The target was the barrier-to-autointegration factor-like protein of placental mammals (Eutheria).

Target sequence: MDDMSPRLRAFLSEPIGEKDVAWVDGISRELAINLVTKGFNKAYVLLGQFLLMHKNEAEFQRWIICCCGATECEARQSSTCLKEWCSCFL

Starting nanobody, numbered sequentially along its chain: EVQLVESGGGLVQPGGSLTLSCAASGSTYLIKTMAWYRQAPGKKRELVAGIRRGGRTDYADSVKGRFTISRDNAKNSVYLQMNSLRAEDTAVYYCAVRLYGSDLYSHWGQGTLVTVSS

The predicted pose of the binder on its target:
Amino acid sequence: MDDMSPRLRAFLSEPIGEKDVAWVDGISRELAINLVTKGFNKAYVLLGQFLLMHKNEAEFQRWIICCCGATECEARQSSTCLKEWCSCFL
Amino acid sequence: EVQLVESGGGLVQPGGSLTLSCAASGSTYLIKTMAWYRQAPGKKRELVAGIRRGGRTDYADSVKGRFTISRDNAKNSVYLQMNSLRAEDTAVYYCAVRLYGSDLYSHWGQGTLVTVSS
Repeated sequence: MDDMSPRLRAFLSEPIGEKDVAWVDGISRELAINLVTKGFNKAYVLLGQFLLMHKNEAEFQRWIICCCGATECEARQSSTCLKEWCSCFL
Repeated sequence: EVQLVESGGGLVQPGGSLTLSCAASGSTYLIKTMAWYRQAPGKKRELVAGIRRGGRTDYADSVKGRFTISRDNAKNSVYLQMNSLRAEDTAVYYCAVRLYGSDLYSHWGQGTLVTVSS
């Protein structure tokens, strides 16, 4: 298995708290702006969206690409980040 | 690569106590769950207790109230405090971990024998 990026490792090391959405791995500066504009300003709001989708990675990826303008890479990285966070904390 | 080393097993009388330890080494930042399993002769390996990176614990019904799992993230170690031991707790106890990117326990220790006998 490849090593985690430093960003992913940091996100997975502690509770989600009040972190801004840009802390979620895979969220570029441009995507973060789009997410904030749509009301997803905090990591926990984006986690909430993932949970509403029953932790379905494919559904979350389609949504963030189609509705928020994520690239496929950003969609994959952010869904993995949220999935692994749930595995560590929930 | 993650390696696991268990210790603390031995012979104890019914009603006694033991503490098992498991030390992880290597790429320990990948560990998301540490757990203890046990296997008695002729029986399937069963989960005893697990602890997630975030601290949430789970216990088998048969050990609730008697066993306590804890984790020392600085030492990359997990402990199983076993109190009020019974003959039915006799088994080989295994440390296991789930790593980032996997839903399965992928790395296991060699096991430590716990014998509860009068």

All structures and binding effects described here were predicted by computation rather than measured.

## Arginine at 32

The first variant put arginine in place of the binder's Lys32, in CDR1, and predicted affinity was far lower. The lysine had formed a salt bridge with the target's Glu84 and both hydrogen-bonded to and rested against Ser87. Arginine kept the charge but yielded no reliable binding pose, suggesting that shape mattered too. The starting design remained the parent sequence.

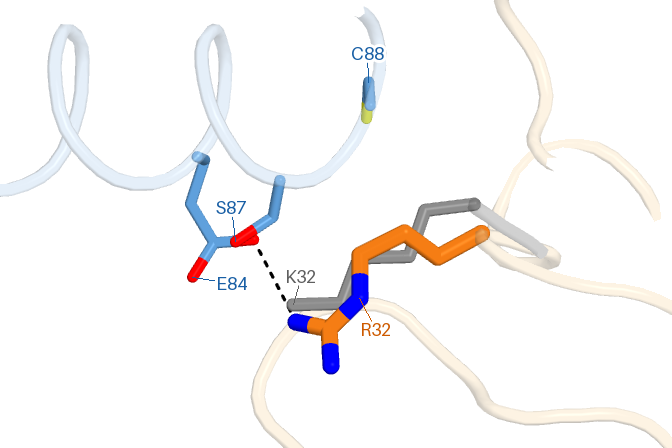
Arginine (orange) in place of the binder's Lys32 (gray), with target residues Glu84, Ser87 and Cys88 in blue. Only one of the repeated predictions is pictured each time, with dashes for its possible hydrogen bonds; the description keeps to bonds found in a majority of the models.

## Isoleucine at 30

With isoleucine in place of Leu30, also in CDR1, the nanobody was a poorer predicted binder. Leucine had lain against the target's Met4. Isoleucine, which branches closer to the backbone, may have fitted less comfortably, although the model was too uncertain to show its contacts.

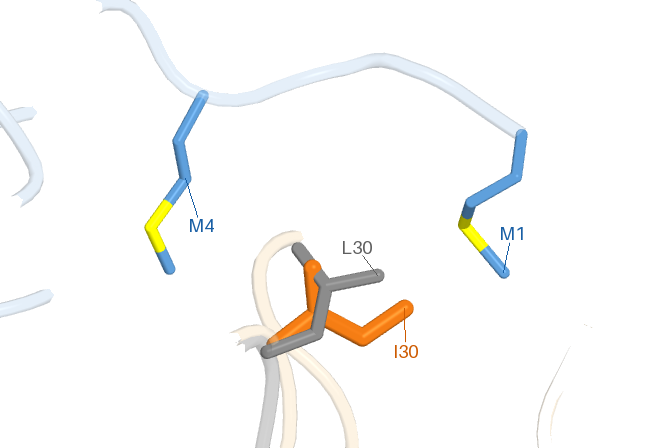
Isoleucine in place of Leu30, with the target's Met1 and Met4.

## Lysine at 52

In CDR2, lysine in place of Arg52 was predicted to be beneficial. Both side chains leaned on the target's Cys88 and Leu90, but a hydrogen bond to the target backbone moved from Ser87 to Leu90. The binder's Lys32 also gained contact with Cys88, while its Arg56 stopped packing against Leu90. The slimmer lysine perhaps suited this end of the target better, and the variant became the parent sequence.

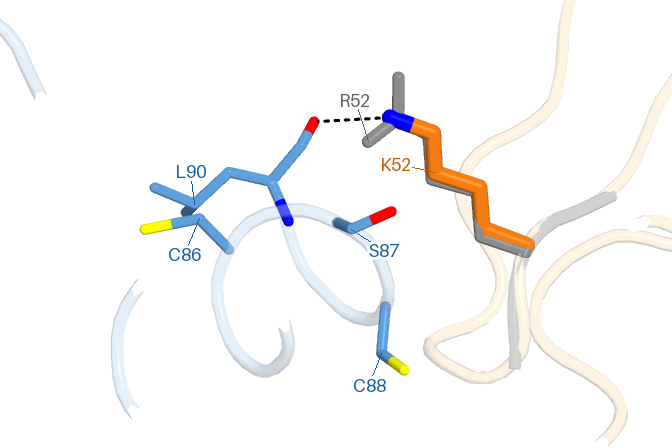
Lysine in place of Arg52, with the target's Cys86, Ser87, Cys88 and Leu90.

## Arginine at 30

Predicted affinity was higher with arginine in place of the binder's Leu30. A hydrophobic contact with the target's Met4 gave way to a salt bridge with Asp2. The target's N-terminal loop carried two neighbouring aspartates, so a long, positive side chain was plausibly a better partner for it. This mutation was carried forward alongside Lys52.

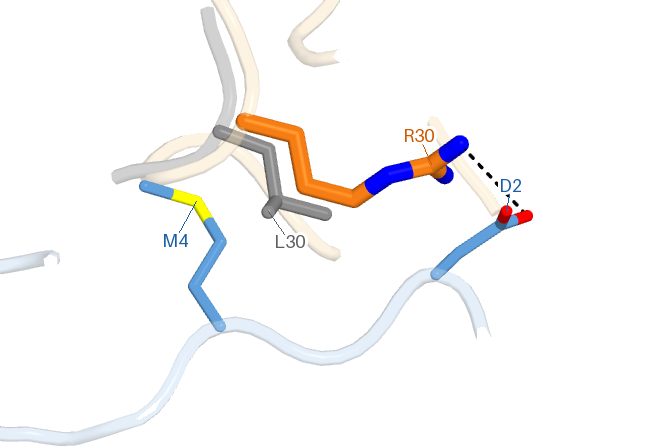
Arginine in place of Leu30, with the target's Asp2 and Met4.

## Leucine at 33

A variant with leucine in place of Thr33, in CDR1, greatly underperformed the parent sequence in silico. Threonine had only grazed the target's Ser87, and leucine made no lasting contact. However, the binder's Lys32 lost its packing against the target's Cys88, and its Arg53 lost a backbone hydrogen bond to that residue. The larger side chain may have disturbed the surrounding loops.

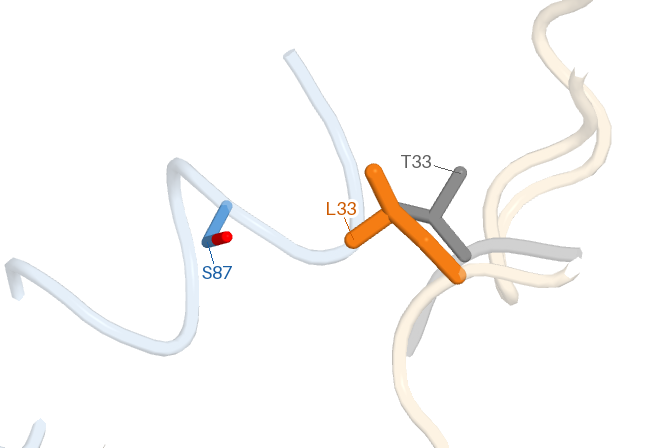
Leucine in place of Thr33, with the target's Ser87.

## Tyrosine at 53

Tyrosine in place of Arg53, in CDR2, was predicted to be strongly deleterious. The arginine had linked two target helices, hydrogen-bonding to the backbone of Leu12 while engaging Cys88 through packing and a main-chain hydrogen bond. The variant could not be placed with confidence, possibly because a rigid ring could not reproduce that reach.

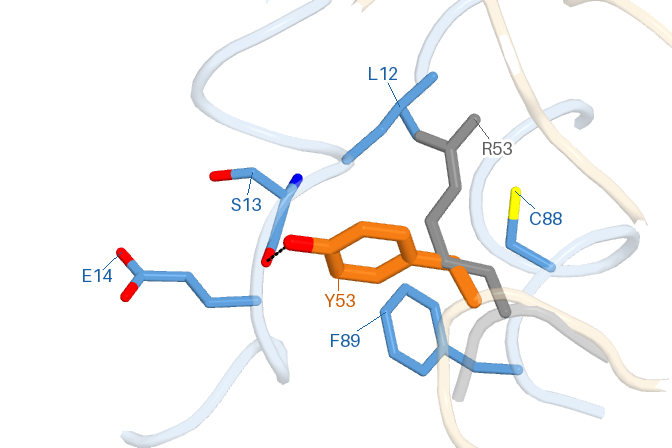
Tyrosine in place of Arg53, with the target's Leu12, Ser13, Glu14, Cys88 and Phe89.

## Isoleucine at 53

Putting isoleucine in place of Arg53 made the nanobody a much poorer predicted binder. No dependable pose emerged, but an isoleucine side chain could not have supplied the hydrogen bond to the target's Leu12. Together, the aromatic and aliphatic replacements suggested that packing alone was insufficient here.

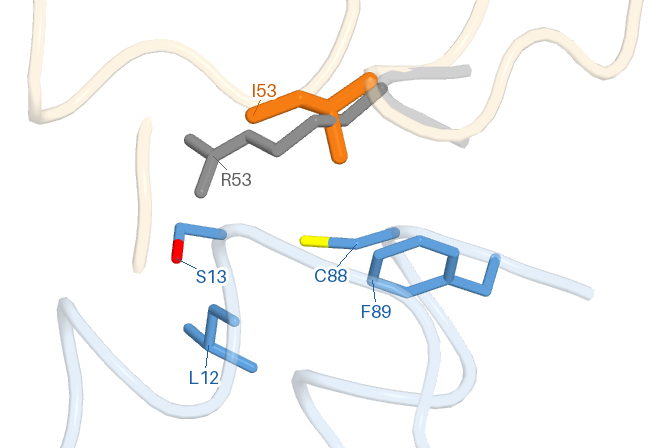
Isoleucine in place of Arg53, with the target's Leu12, Ser13, Cys88 and Phe89.

## Lysine at 98

With lysine in place of Arg98, in CDR3, the variant outperformed the parent sequence in silico. Neither residue consistently touched the target, so direct contacts did not explain the gain. Elsewhere, the binder's Arg30 settled against the target's Met4, and its Tyr100 against Asp3, hinting at an indirect effect on loop arrangement. Lys98 joined Arg30 and Lys52 in the parent sequence.

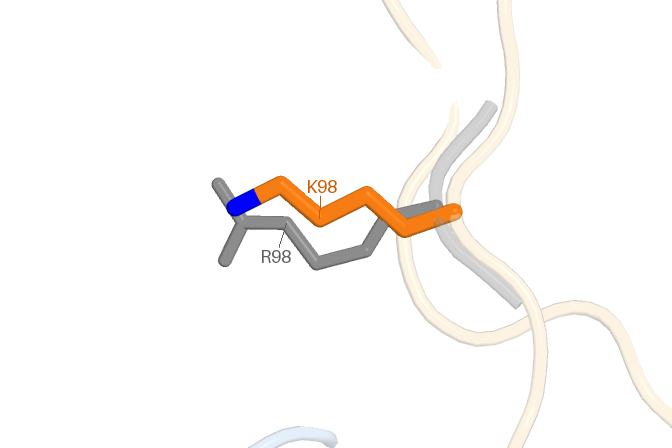
Lysine in place of Arg98, with no target residue near enough to be drawn.

## Proline at 32

Proline in place of the binder's Lys32 left predicted affinity far lower. Its side chain could offer neither the salt bridge to the target's Glu84 nor the hydrogen bond to Ser87, and its ring may also have constrained CDR1. The modelled complex was too uncertain to separate these explanations.

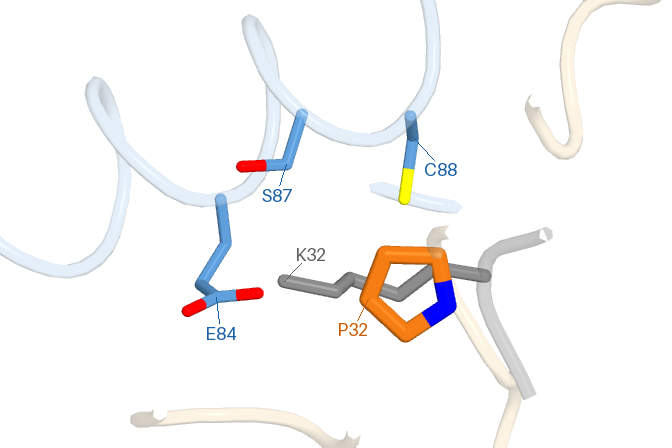
Proline in place of Lys32, with the target's Glu84, Ser87 and Cys88.

## Histidine at 32

The next mutation, histidine in place of the binder's Lys32, was predicted to be highly deleterious. No trustworthy pose was found. Being shorter and mostly uncharged at neutral pH, histidine was probably a poor substitute for lysine opposite the target's Glu84.

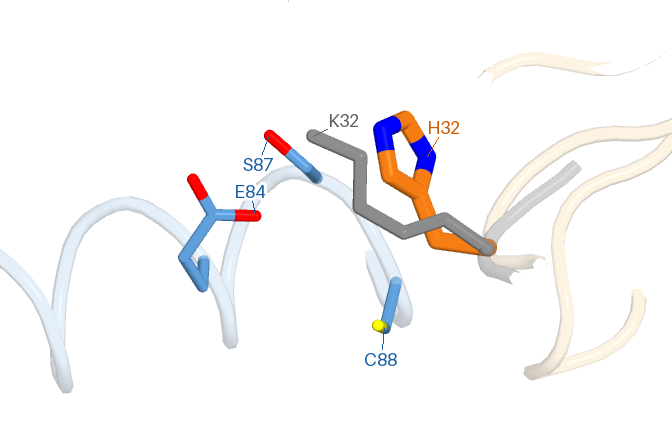
Histidine in place of Lys32, with the target's Glu84, Ser87 and Cys88.

## Arginine at 54

The nanobody with arginine in place of Gly54, in CDR2, was a far poorer predicted binder. Glycine had made a main-chain hydrogen bond with the backbone of the target's Cys88, whereas the variant had no well-defined pose. So close an approach may have left no room for a large side chain, or required a backbone conformation that favored glycine.

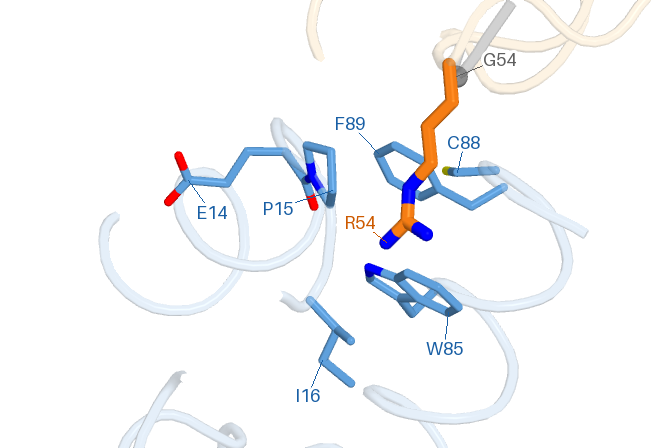
Arginine in place of Gly54, laid onto the parent's pose, with the target's Glu14, Pro15, Ile16, Trp85, Cys88 and Phe89.

## Leucine at 100

In CDR3, leucine in place of Tyr100 gave lower predicted affinity. Tyrosine had spread across the target's Asp3, Met4, Leu8, Leu12, Thr80 and Glu84. Leucine reached only Met4 and Leu12, and the binder's Arg30 also lost contact with Met4. The broad aromatic ring apparently covered this surface in a way that a smaller hydrophobic group could not.

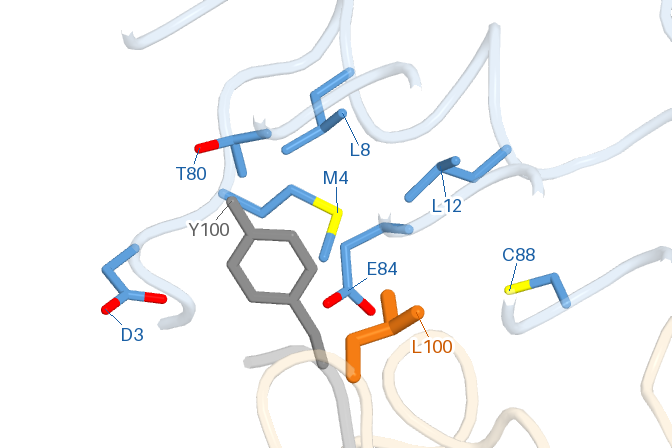
Leucine in place of Tyr100, with the target's Asp3, Met4, Leu8, Leu12, Thr80, Glu84 and Cys88.

## Tryptophan at 29

A variant carrying tryptophan in place of Tyr29, in CDR1, underperformed in silico. In the parent sequence, tyrosine hydrogen-bonded to the target's Asp2 and lay against Met4 and Arg9. Tryptophan kept only the Arg9 contact, and the binder's Tyr100 lost touch with the target's Leu12. A bigger ring seemingly did not compensate for the missing hydroxyl.

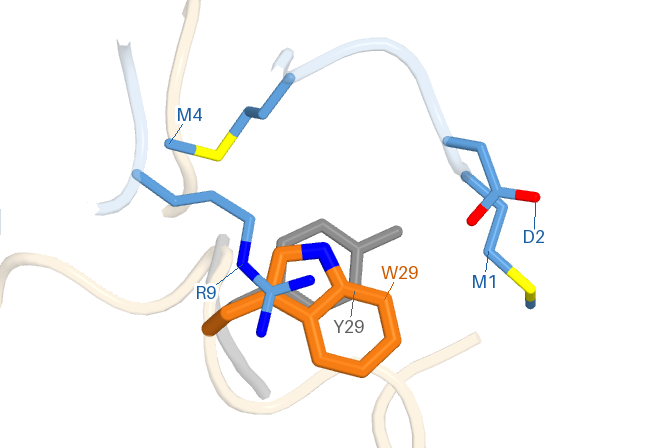
Tryptophan in place of Tyr29, with the target's Met1, Asp2, Met4 and Arg9.

## Tyrosine at 32

Predicted affinity was much lower with tyrosine in place of the binder's Lys32. The ring touched the target's Met4, Leu12, Glu84, Ser87 and Cys88, and the tyrosine even hydrogen-bonded to Glu84. Yet the salt bridge and the hydrogen bond to Ser87 were gone. In addition, the binder's Arg30 lost contact with Met4, and its Tyr100 with Leu12 and Thr80. Wider packing apparently could not repay the lost charge pair and disturbed neighbours.

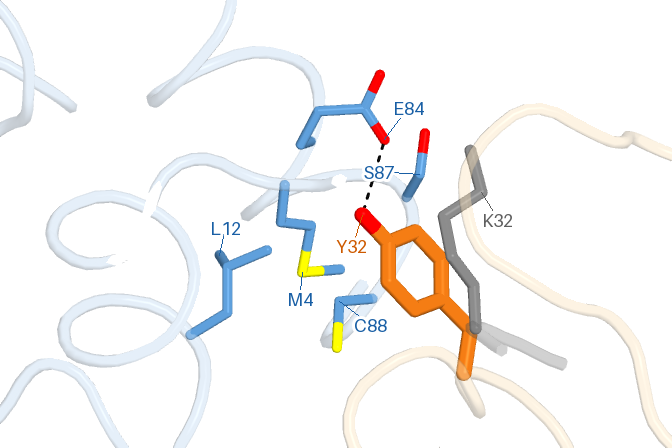
Tyrosine in place of Lys32, with the target's Met4, Leu12, Glu84, Ser87 and Cys88.

## Leucine at 30

Leucine in place of Arg30 restored the nanobody's starting residue and produced a poorer predicted binder. By this stage, arginine formed its salt bridge with the target's Asp3 and also rested on Met4. Leucine merely brushed Met4, which supported the inference that positive charge suited this acidic loop.

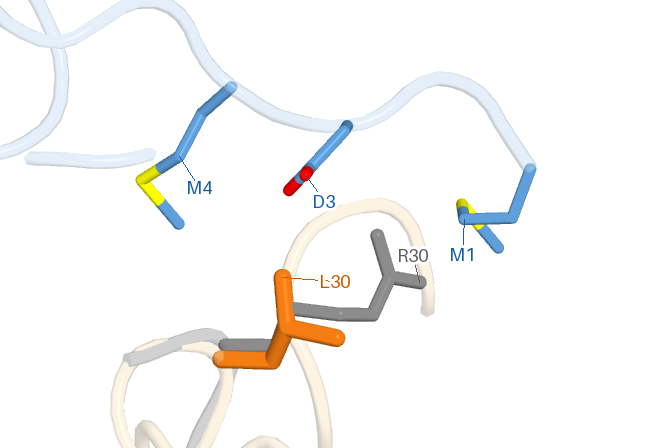
Leucine in place of Arg30, with the target's Met1, Asp3 and Met4.

## Lysine at 29

Lysine in place of the binder's Tyr29 was predicted to be severely deleterious. It still touched the target's Arg9, but brought like charges together and gave up the contacts with Asp2 and Met4. The binder's Arg30 also lost contact with Met4, and its Arg53 lost hydrogen bonds to Leu12 and Cys88. Repulsion may have unsettled the wider interface, just one position from where positive charge had helped.

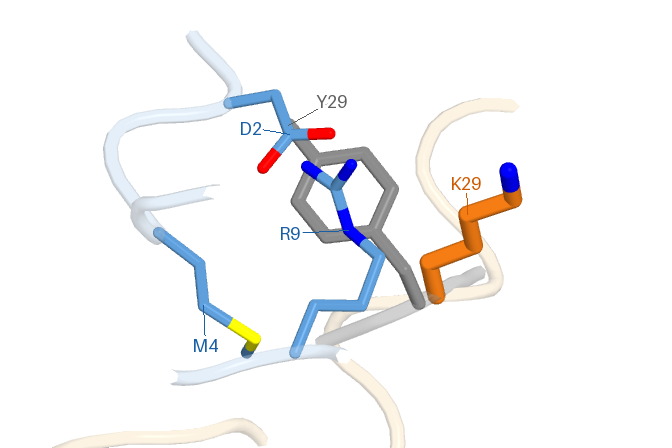
Lysine in place of Tyr29, with the target's Asp2, Met4 and Arg9.

## The resulting design

The best design of the series combined arginine in place of Leu30, lysine in place of Arg52 and lysine in place of Arg98. Its predicted affinity was far higher than that of the starting nanobody, and its interface was modelled with moderate confidence.

Final sequence: EVQLVESGGGLVQPGGSLTLSCAASGSTYRIKTMAWYRQAPGKKRELVAGIKRGGRTDYADSVKGRFTISRDNAKNSVYLQMNSLRAEDTAVYYCAVKLYGSDLYSHWGQGTLVTVSS

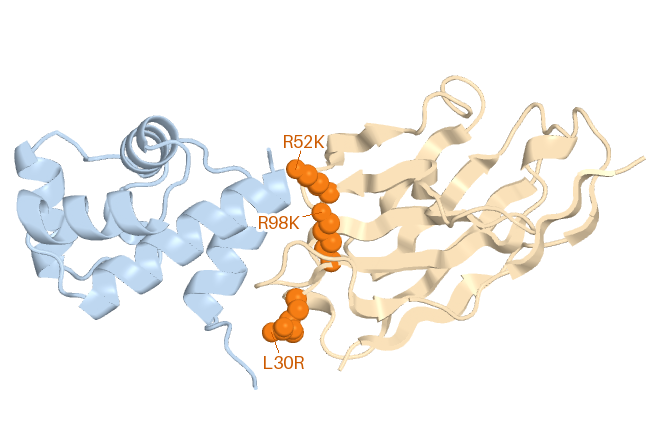
The whole final complex, with the target pale blue, the binder pale orange and the side chains that differ from the start as orange spheres.

So what did this target want from a binder? The predictions favored lysine at binder position 32, paired with the target's Glu84, and arginine at 53 with glycine at 54 to engage the target backbone at Leu12 and Cys88. They favored tyrosine at 100 for broad packing, and tyrosine at 29 with arginine at 30 to meet the target's acidic N-terminal loop. Lysine was preferred over arginine at 52 and, probably indirectly, at 98.

The predictions argued against replacing the binder's Lys32, even with arginine, and against leucine at 33, tyrosine or isoleucine at 53, or a large side chain at 54. They also disfavored aliphatic residues at 30 and 100 and, at 29, either a bigger ring or a positive charge beside the target's Arg9.